# Mutating a nanobody against holo-[acyl-carrier-protein] synthase

The starting design is a nanobody (VHH) directed at holo-[acyl-carrier-protein] synthase from Clostridia.

Target sequence: MSIGIDIVEVERIKRACKNKRFFKKIFSDKEINTLNENKFFFQSIAARFAAKEAVAKALGTGIGEVSWKDIEILKDEKGKPRVFLYGKAKDIFLKKGFKFIDISLSHTKEYACAVACIMGGLFDESGNAGNHEENG

Starting binder: EVQLVESGGGLVQAGGSLRLSCAASGFTFDVLLNTWYRQAPGKEREWVAAIDFLDKTNYADSVKGRFTISRDNSKNTVYLQMNSLKPEDTAVYYCNVLAIDDDDNEVDYWGQGTQVTVSS

In silico complex, binder last:
Amino acid sequence: MSIGIDIVEVERIKRACKNKRFFKKIFSDKEINTLNENKFFFQSIAARFAAKEAVAKALGTGIGEVSWKDIEILKDEKGKPRVFLYGKAKDIFLKKGFKFIDISLSHTKEYACAVACIMGGLFDESGNAGNHEENG
Amino acid sequence: EVQLVESGGGLVQAGGSLRLSCAASGFTFDVLLNTWYRQAPGKEREWVAAIDFLDKTNYADSVKGRFTISRDNSKNTVYLQMNSLKPEDTAVYYCNVLAIDDDDNEVDYWGQGTQVTVSS
């Protein structure tokens, strides 16, 4: 199991978003369209930014080795956030044998945080048994 | 013209410290990300550390707790403080700047590299 966590000040995101060029390089068009209708817009953006950072950390890397757009955060039909990996982030996920990724987001007026949990590879269905130890 | 100049490399004994600097000049673009990479002879280039436009930092697992990236915007300079150096840290270290130019294109700028050699 690999875990990443990140926290960010909403006000820093507000200031950065004054430069729309930064915003469009960090978020996909689909992410932007999903967020524009939310009255907690900056808190939601801050949470997604924290989620991208948390996922990169859980992969064992960080933003720099993977880009922000390699990690897309969208909502499903029920409003649950879902993670989609592309490019280098997907390559690392697959190379390490990871199978599951999930995230949780939260925010206040002033702060947003995210946690990412990535599982698989070292655990199969019987991961509590010694299968990996016996097979190497 | 944009130029990145690395400095601070050299020969150091294992357990020692070095501080690398990457000074940028001629820069008028919006900077998204400052990154350090390294490349040992005969190996692929390896990502080391990054600092983004919100000053959030990230490190490769191999350097976490030993290396610290920082930035002084008043000097357009990025630093890599390297402590507890090991022979396996021996490499040419490169700085990279990811920016957005006047035409909204992403542009990468690279320095020429600075050699770090760690001996026992």

Numbering is sequential along each chain rather than by an antibody scheme. All structures and outcomes here come from comparing computer predictions, not from measurements.

The binder's CDR2 lies against the target's helices, with Phe53 among hydrophobic side chains and Lys56 reaching target Asp6 on a strand. CDR1 and CDR3 gather around target Arg21, Phe22 and Lys25, while framework Trp47 covers the target loop from Thr61 to Glu65. Each round mutates the baseline, the best design so far.

## Round 1: A50W/D52R/I100Q

Problem: In CDR2, Ala50 grazes target Ile63 and Gly64, and Asp52 meets target Trp68 near the like-charged Glu53. CDR3 Ile100 rests on target Arg21, Phe22 and Lys25. Should A50W/D52R/I100Q bind worse than the baseline?

Solution: Yes, it is predicted to bind far worse. No reliable pose emerges. Two much larger side chains may crowd CDR2, but no single mutation can be blamed.

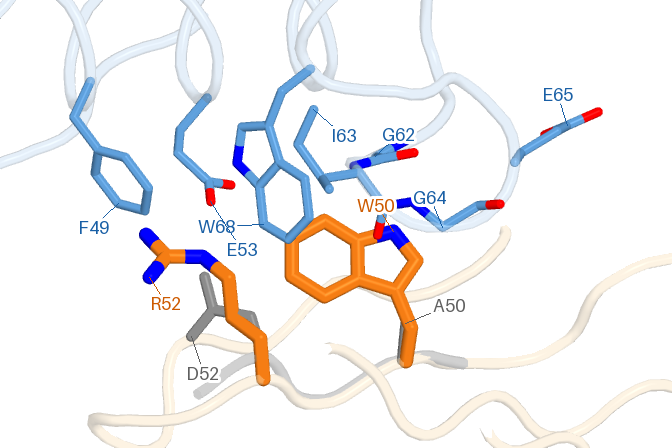
D52R and A50W laid onto the earlier pose near target Glu53, Ile63 and Trp68, with old side chains gray, new ones orange and target residues blue. Each close-up shows one of several predicted models, with close polar atoms joined by dashes; a bond that most other predictions lack is treated as absent in the text.

## Round 2: I100L

Problem: Ile100 also hydrogen-bonds to target Arg21 through backbone atoms. What verdict does I100L get?

Solution: Unfavourable; predicted binding goes down. The pose is uncertain, so contacts cannot explain why, though isoleucine's branching near the backbone may help shape CDR3.

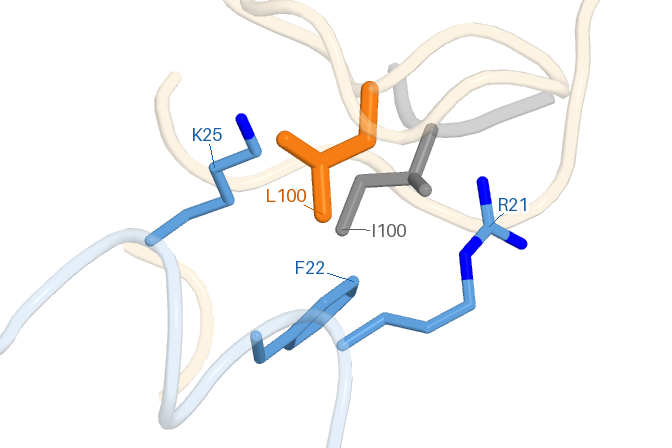
I100L beside target Arg21, Phe22 and Lys25.

## Round 3: L54F

Problem: CDR2 Leu54 lies against target Arg12 and Phe49, with a backbone hydrogen bond to Arg12. Would L54F strengthen the grip?

Solution: No, the predicted grip weakens sharply. The binder finds no dependable placement, perhaps because an aromatic ring is too bulky here.

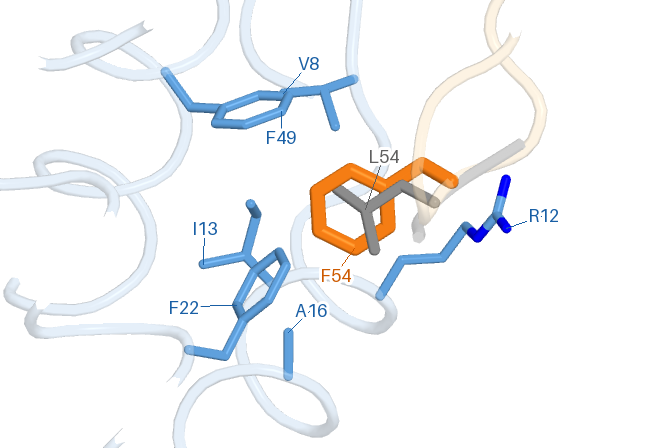
L54F among target Arg12, Ile13, Ala16 and Phe49.

## Round 4: D108K

Problem: CDR3 Asp108 has no consistent contact with the target. Is D108K harmful or helpful?

Solution: Helpful, by prediction, and it joins the baseline. Lys108 only brushes target Gly64 and Glu65, but binder Tyr37 and Trp47 gain hydrogen bonds to that loop's backbone. Reversing the charge near acidic Glu65 plausibly lets the loop settle closer.

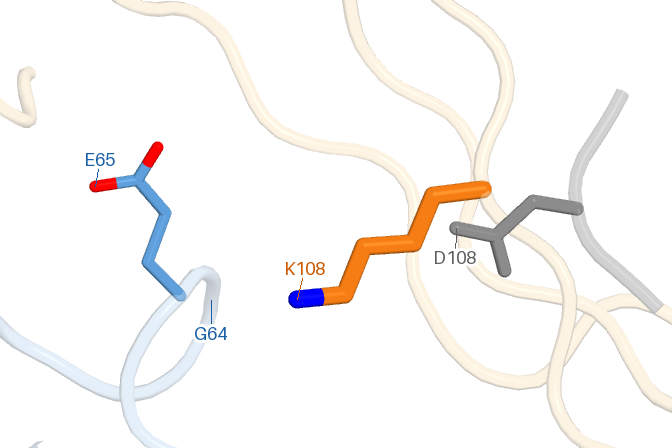
D108K near target Gly64 and Glu65.

## Round 5: K56R

Problem: CDR2 Lys56 forms a salt bridge with target Asp6, hydrogen-bonds to the backbone of Ile7 and touches Val8. Does K56R improve complementarity?

Solution: No, predicted binding worsens greatly. Arg56 keeps the salt bridge but loses the other contacts and approaches positively charged target Lys57. Its broad tip probably fits less well than lysine's compact one.

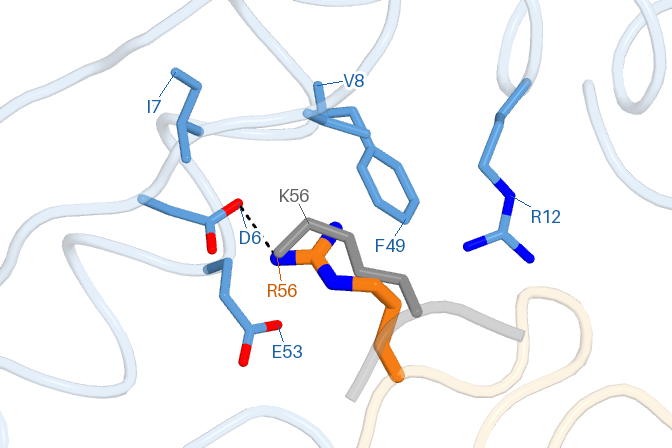
K56R beside target Asp6, Ile7 and Val8.

## Round 6: L54I

Problem: Binder Leu54 now touches target Ala16 as well as Arg12 and Phe49. Is L54I worth trying?

Solution: Probably, yes. A gain in binding is predicted, and L54I is carried forward. Ile54 gives up Ala16 and keeps the rest, while binder Phe53 gains contact with target Phe49 and Trp68. The benefit may lie in how the surrounding loop sits.

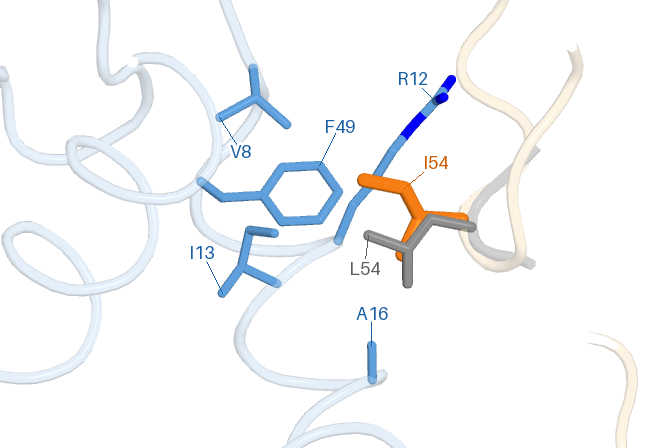
L54I among target Arg12, Ala16 and Phe49.

## Round 7: D55T

Problem: CDR2 Asp55 now only skims target Arg12. Is D55T expected to bind worse than the baseline?

Solution: Yes, worse. Thr55 gains a backbone hydrogen bond to target Arg12, while binder Tyr37 loses one to target Gly64. Even a loosely placed negative charge may be useful near that arginine.

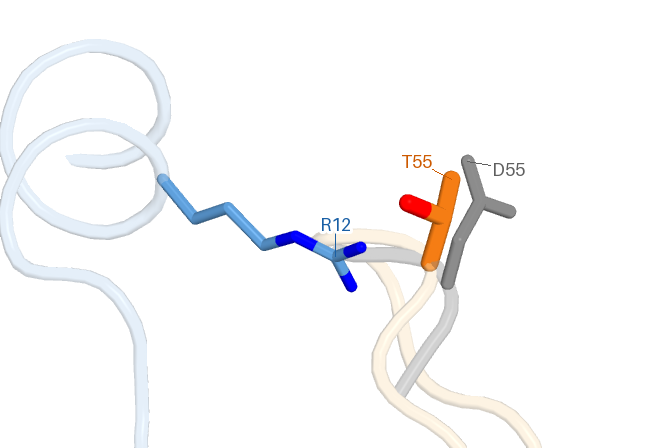
D55T next to target Arg12.

## Round 8: D30G/A50V/I54V

Problem: CDR1 Asp30 pairs with target Arg21 and touches Phe22. Binder Ala50 grazes target Ile63, and binder Ile54 meets target Arg12 and Phe49. What is the verdict on D30G/A50V/I54V?

Solution: Unfavourable; predicted binding drops steeply. No trustworthy pose remains. Removing a salt bridge, adding bulk at 50 or trimming 54 could each contribute.

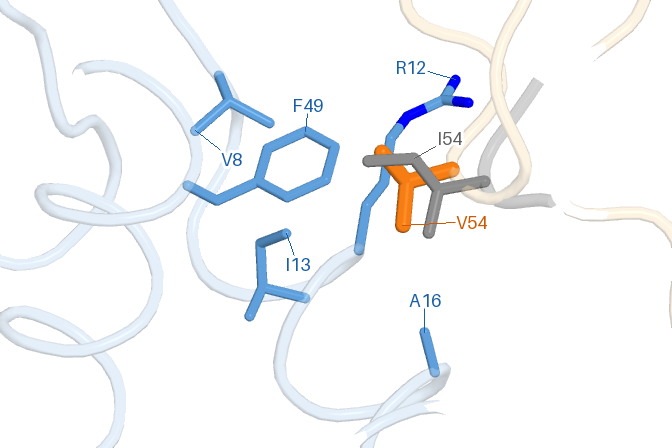
I54V among target Arg12, Ile13 and Phe49.

## Round 9: N58H

Problem: CDR2 Asn58 hydrogen-bonds to target Glu53 and Lys57. Would N58H tighten the binder's hold?

Solution: No, the modelled hold is much weaker. His58 keeps the bond to target Glu53 but not to Lys57, and binder Trp47 loses its bond to target Ile63. A small amide seems better able to bridge these opposite charges.

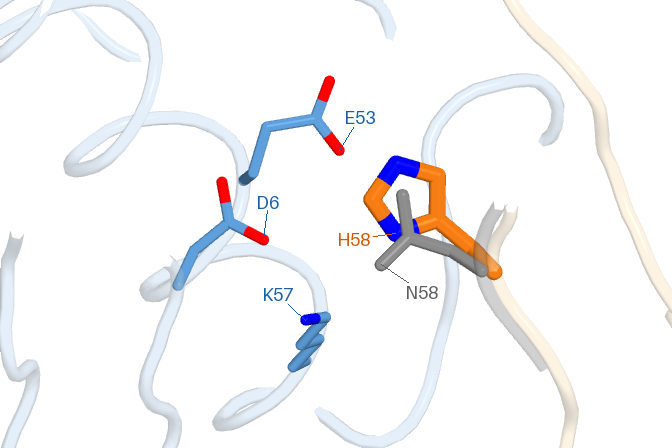
N58H near target Asp6, Glu53 and Lys57.

## Round 10: K56V

Problem: Binder Lys56 pairs with target Asp6 and touches Val8, but also sits near the like-charged target Lys57. Does K56V help or harm?

Solution: It is predicted to harm badly. Val56 hardly reaches the target, the salt bridge goes, and binder Asn58 loses its bond to target Lys57. Together with K56R, this suggests the site needs both lysine's charge and its shape.

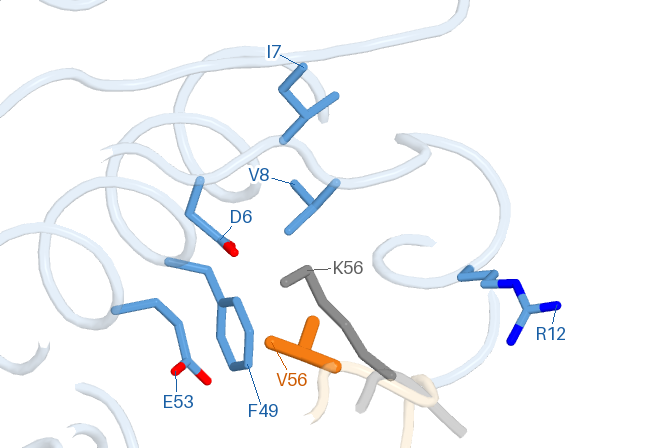
K56V near target Asp6, Val8 and Glu53.

## Round 11: D52V/D101H/D104Y

Problem: Binder Asp52 touches target Trp68. In CDR3, Asp101 has a backbone hydrogen bond with target Arg21, while Asp104 has a salt bridge to Arg21 and a backbone bond with target Lys25. Does D52V/D101H/D104Y improve the fit?

Solution: No, computed binding is far worse. The complex cannot be placed with confidence. Stripping acids from beside a basic patch is a plausible cause, though the mutations' effects cannot be separated.

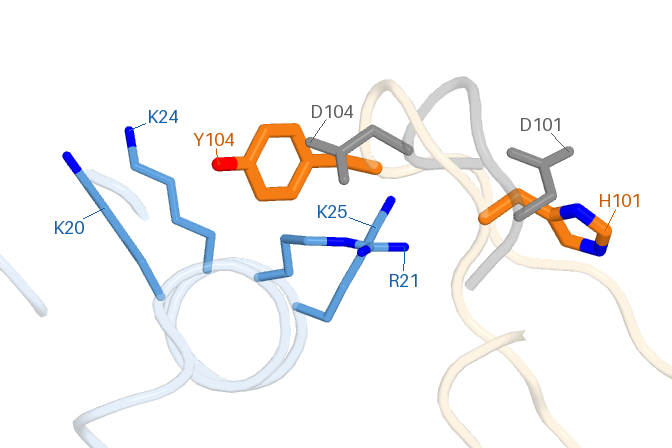
D104Y and D101H near target Lys20, Arg21, Lys24 and Lys25.

## Round 12: F29D/L33N/F53Y

Problem: In CDR1, Phe29 has no lasting target contact and Leu33 leans on target Ile63 and Trp68. CDR2 Phe53 nestles among target Ala16, Phe22, Ile26, Phe49 and Trp68. Is F29D/L33N/F53Y worth making?

Solution: Probably, yes. Binding is predicted to rise, and all three mutations enter the baseline. Asn33 hydrogen-bonds to the backbone of target Ile63, Tyr53 bonds to target Lys25, and Asp29 makes no regular contact. Binder Asp30 also gains a salt bridge to Lys25. The new polar contacts may help, but this round credits no single mutation.

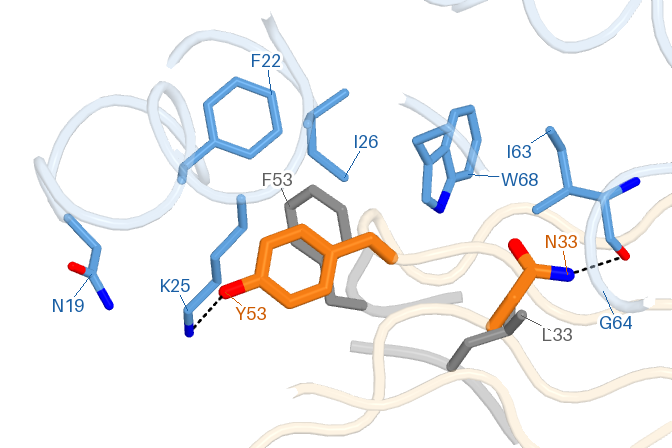
F53Y and L33N among target Phe22, Lys25, Ile63 and Trp68.

## Round 13: D30L/T35V/D52N

Problem: Binder Asp30 pairs with target Lys25, and CDR1 Thr35 hydrogen-bonds to the backbone of target Ile63. Binder Asp52 touches target Phe49 and Trp68, close to Glu53. Should D30L/T35V/D52N bind worse than the baseline?

Solution: Yes, far worse by prediction. Asn52 gains a hydrogen bond to target Glu53, but Leu30 cannot form a salt bridge, and both Val35 and binder Asn33 lack the bonds to target Ile63. These losses probably outweigh the gain.

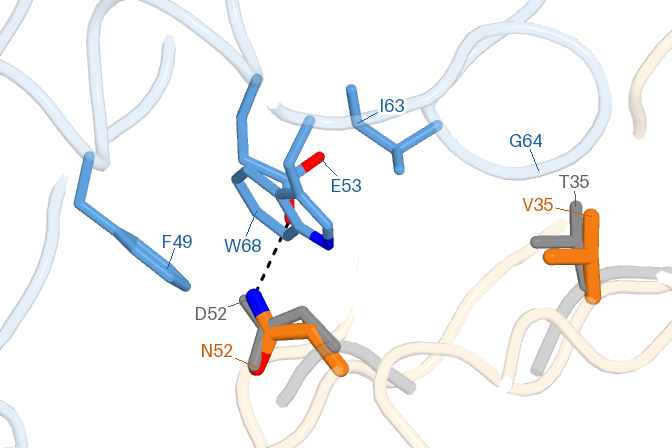
D52N and T35V near target Glu53, Ile63 and Trp68.

## Round 14: Y53F

Problem: Binder Tyr53 lies against target Phe22, Lys25 and Ile26 and hydrogen-bonds to Lys25. What verdict does Y53F get?

Solution: Neutral; predicted binding is essentially flat, and Tyr53 stays. Phe53 trades target Lys25 for Ala16 and Phe49. The hydroxyl appears dispensable, suggesting that the round 12 gain owes more to F29D, L33N or both.

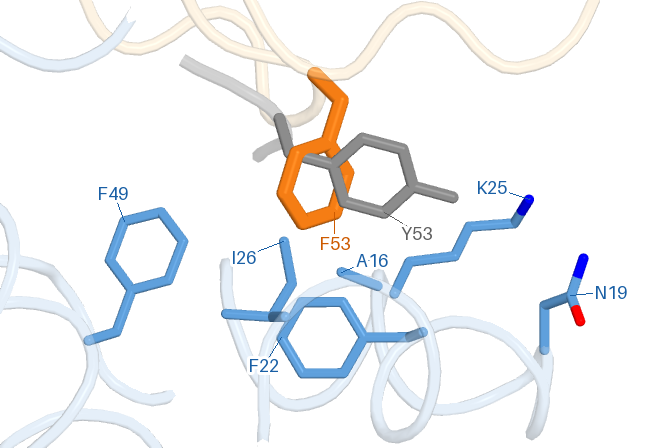
Y53F among target Phe22, Lys25, Ile26 and Phe49.

## Round 15: I54L

Problem: Binder Ile54 contacts target Arg12, Ile13 and Phe49, with a backbone bond to Arg12. Would I54L strengthen the grip?

Solution: No, predicted binding stays roughly where it is, and Ile54 remains. Leu54 makes the same contacts. Isoleucine's earlier advantage seems to depend on the surrounding sequence.

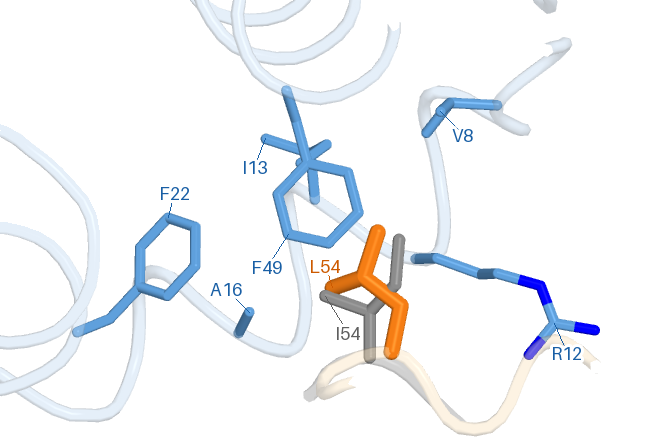
I54L among target Arg12, Ile13 and Phe49.

## The resulting design

The best design comes from round 12 and carries F29D/L33N/F53Y/L54I/D108K. It is predicted to bind far better than the start, with a confidently modelled interface.

Final binder: EVQLVESGGGLVQAGGSLRLSCAASGFTDDVLNNTWYRQAPGKEREWVAAIDYIDKTNYADSVKGRFTISRDNSKNTVYLQMNSLKPEDTAVYYCNVLAIDDDDNEVKYWGQGTQVTVSS

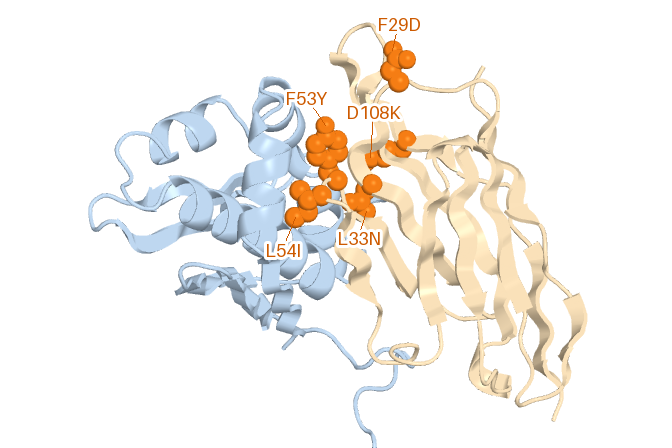
The whole final complex, with the target pale blue, the binder pale orange and side chains that differ from the start as orange spheres.

## What this target wants

The predictions favor a CDR2 with an aromatic ring at 53, either Tyr or Phe, against target Phe22 and Ile26, and Ile or Leu at 54 against target Arg12 and Phe49. Beside these they favor Asp55 near target Arg12, Lys56 paired with target Asp6, and Asn58 bridging target Glu53 and Lys57.

Elsewhere, they favor Lys108 near target Glu65, and keeping Ile100 and framework Tyr37 and Trp47. Binder Asp30 and Asp104 suit target Lys25 and Arg21, and binder Asn33 and Thr35 suit the backbone of target Ile63, though these four are tested only in combinations.

They disfavor Phe at 54, Thr at 55, Arg or Val at 56, His at 58 and Leu at 100. Every combination that enlarges Ala50 or replaces Asp52 also fares poorly, without isolating either position. Even mutations that preserve charge or hydrophobicity can lower predicted binding here, so side-chain shape deserves equal attention.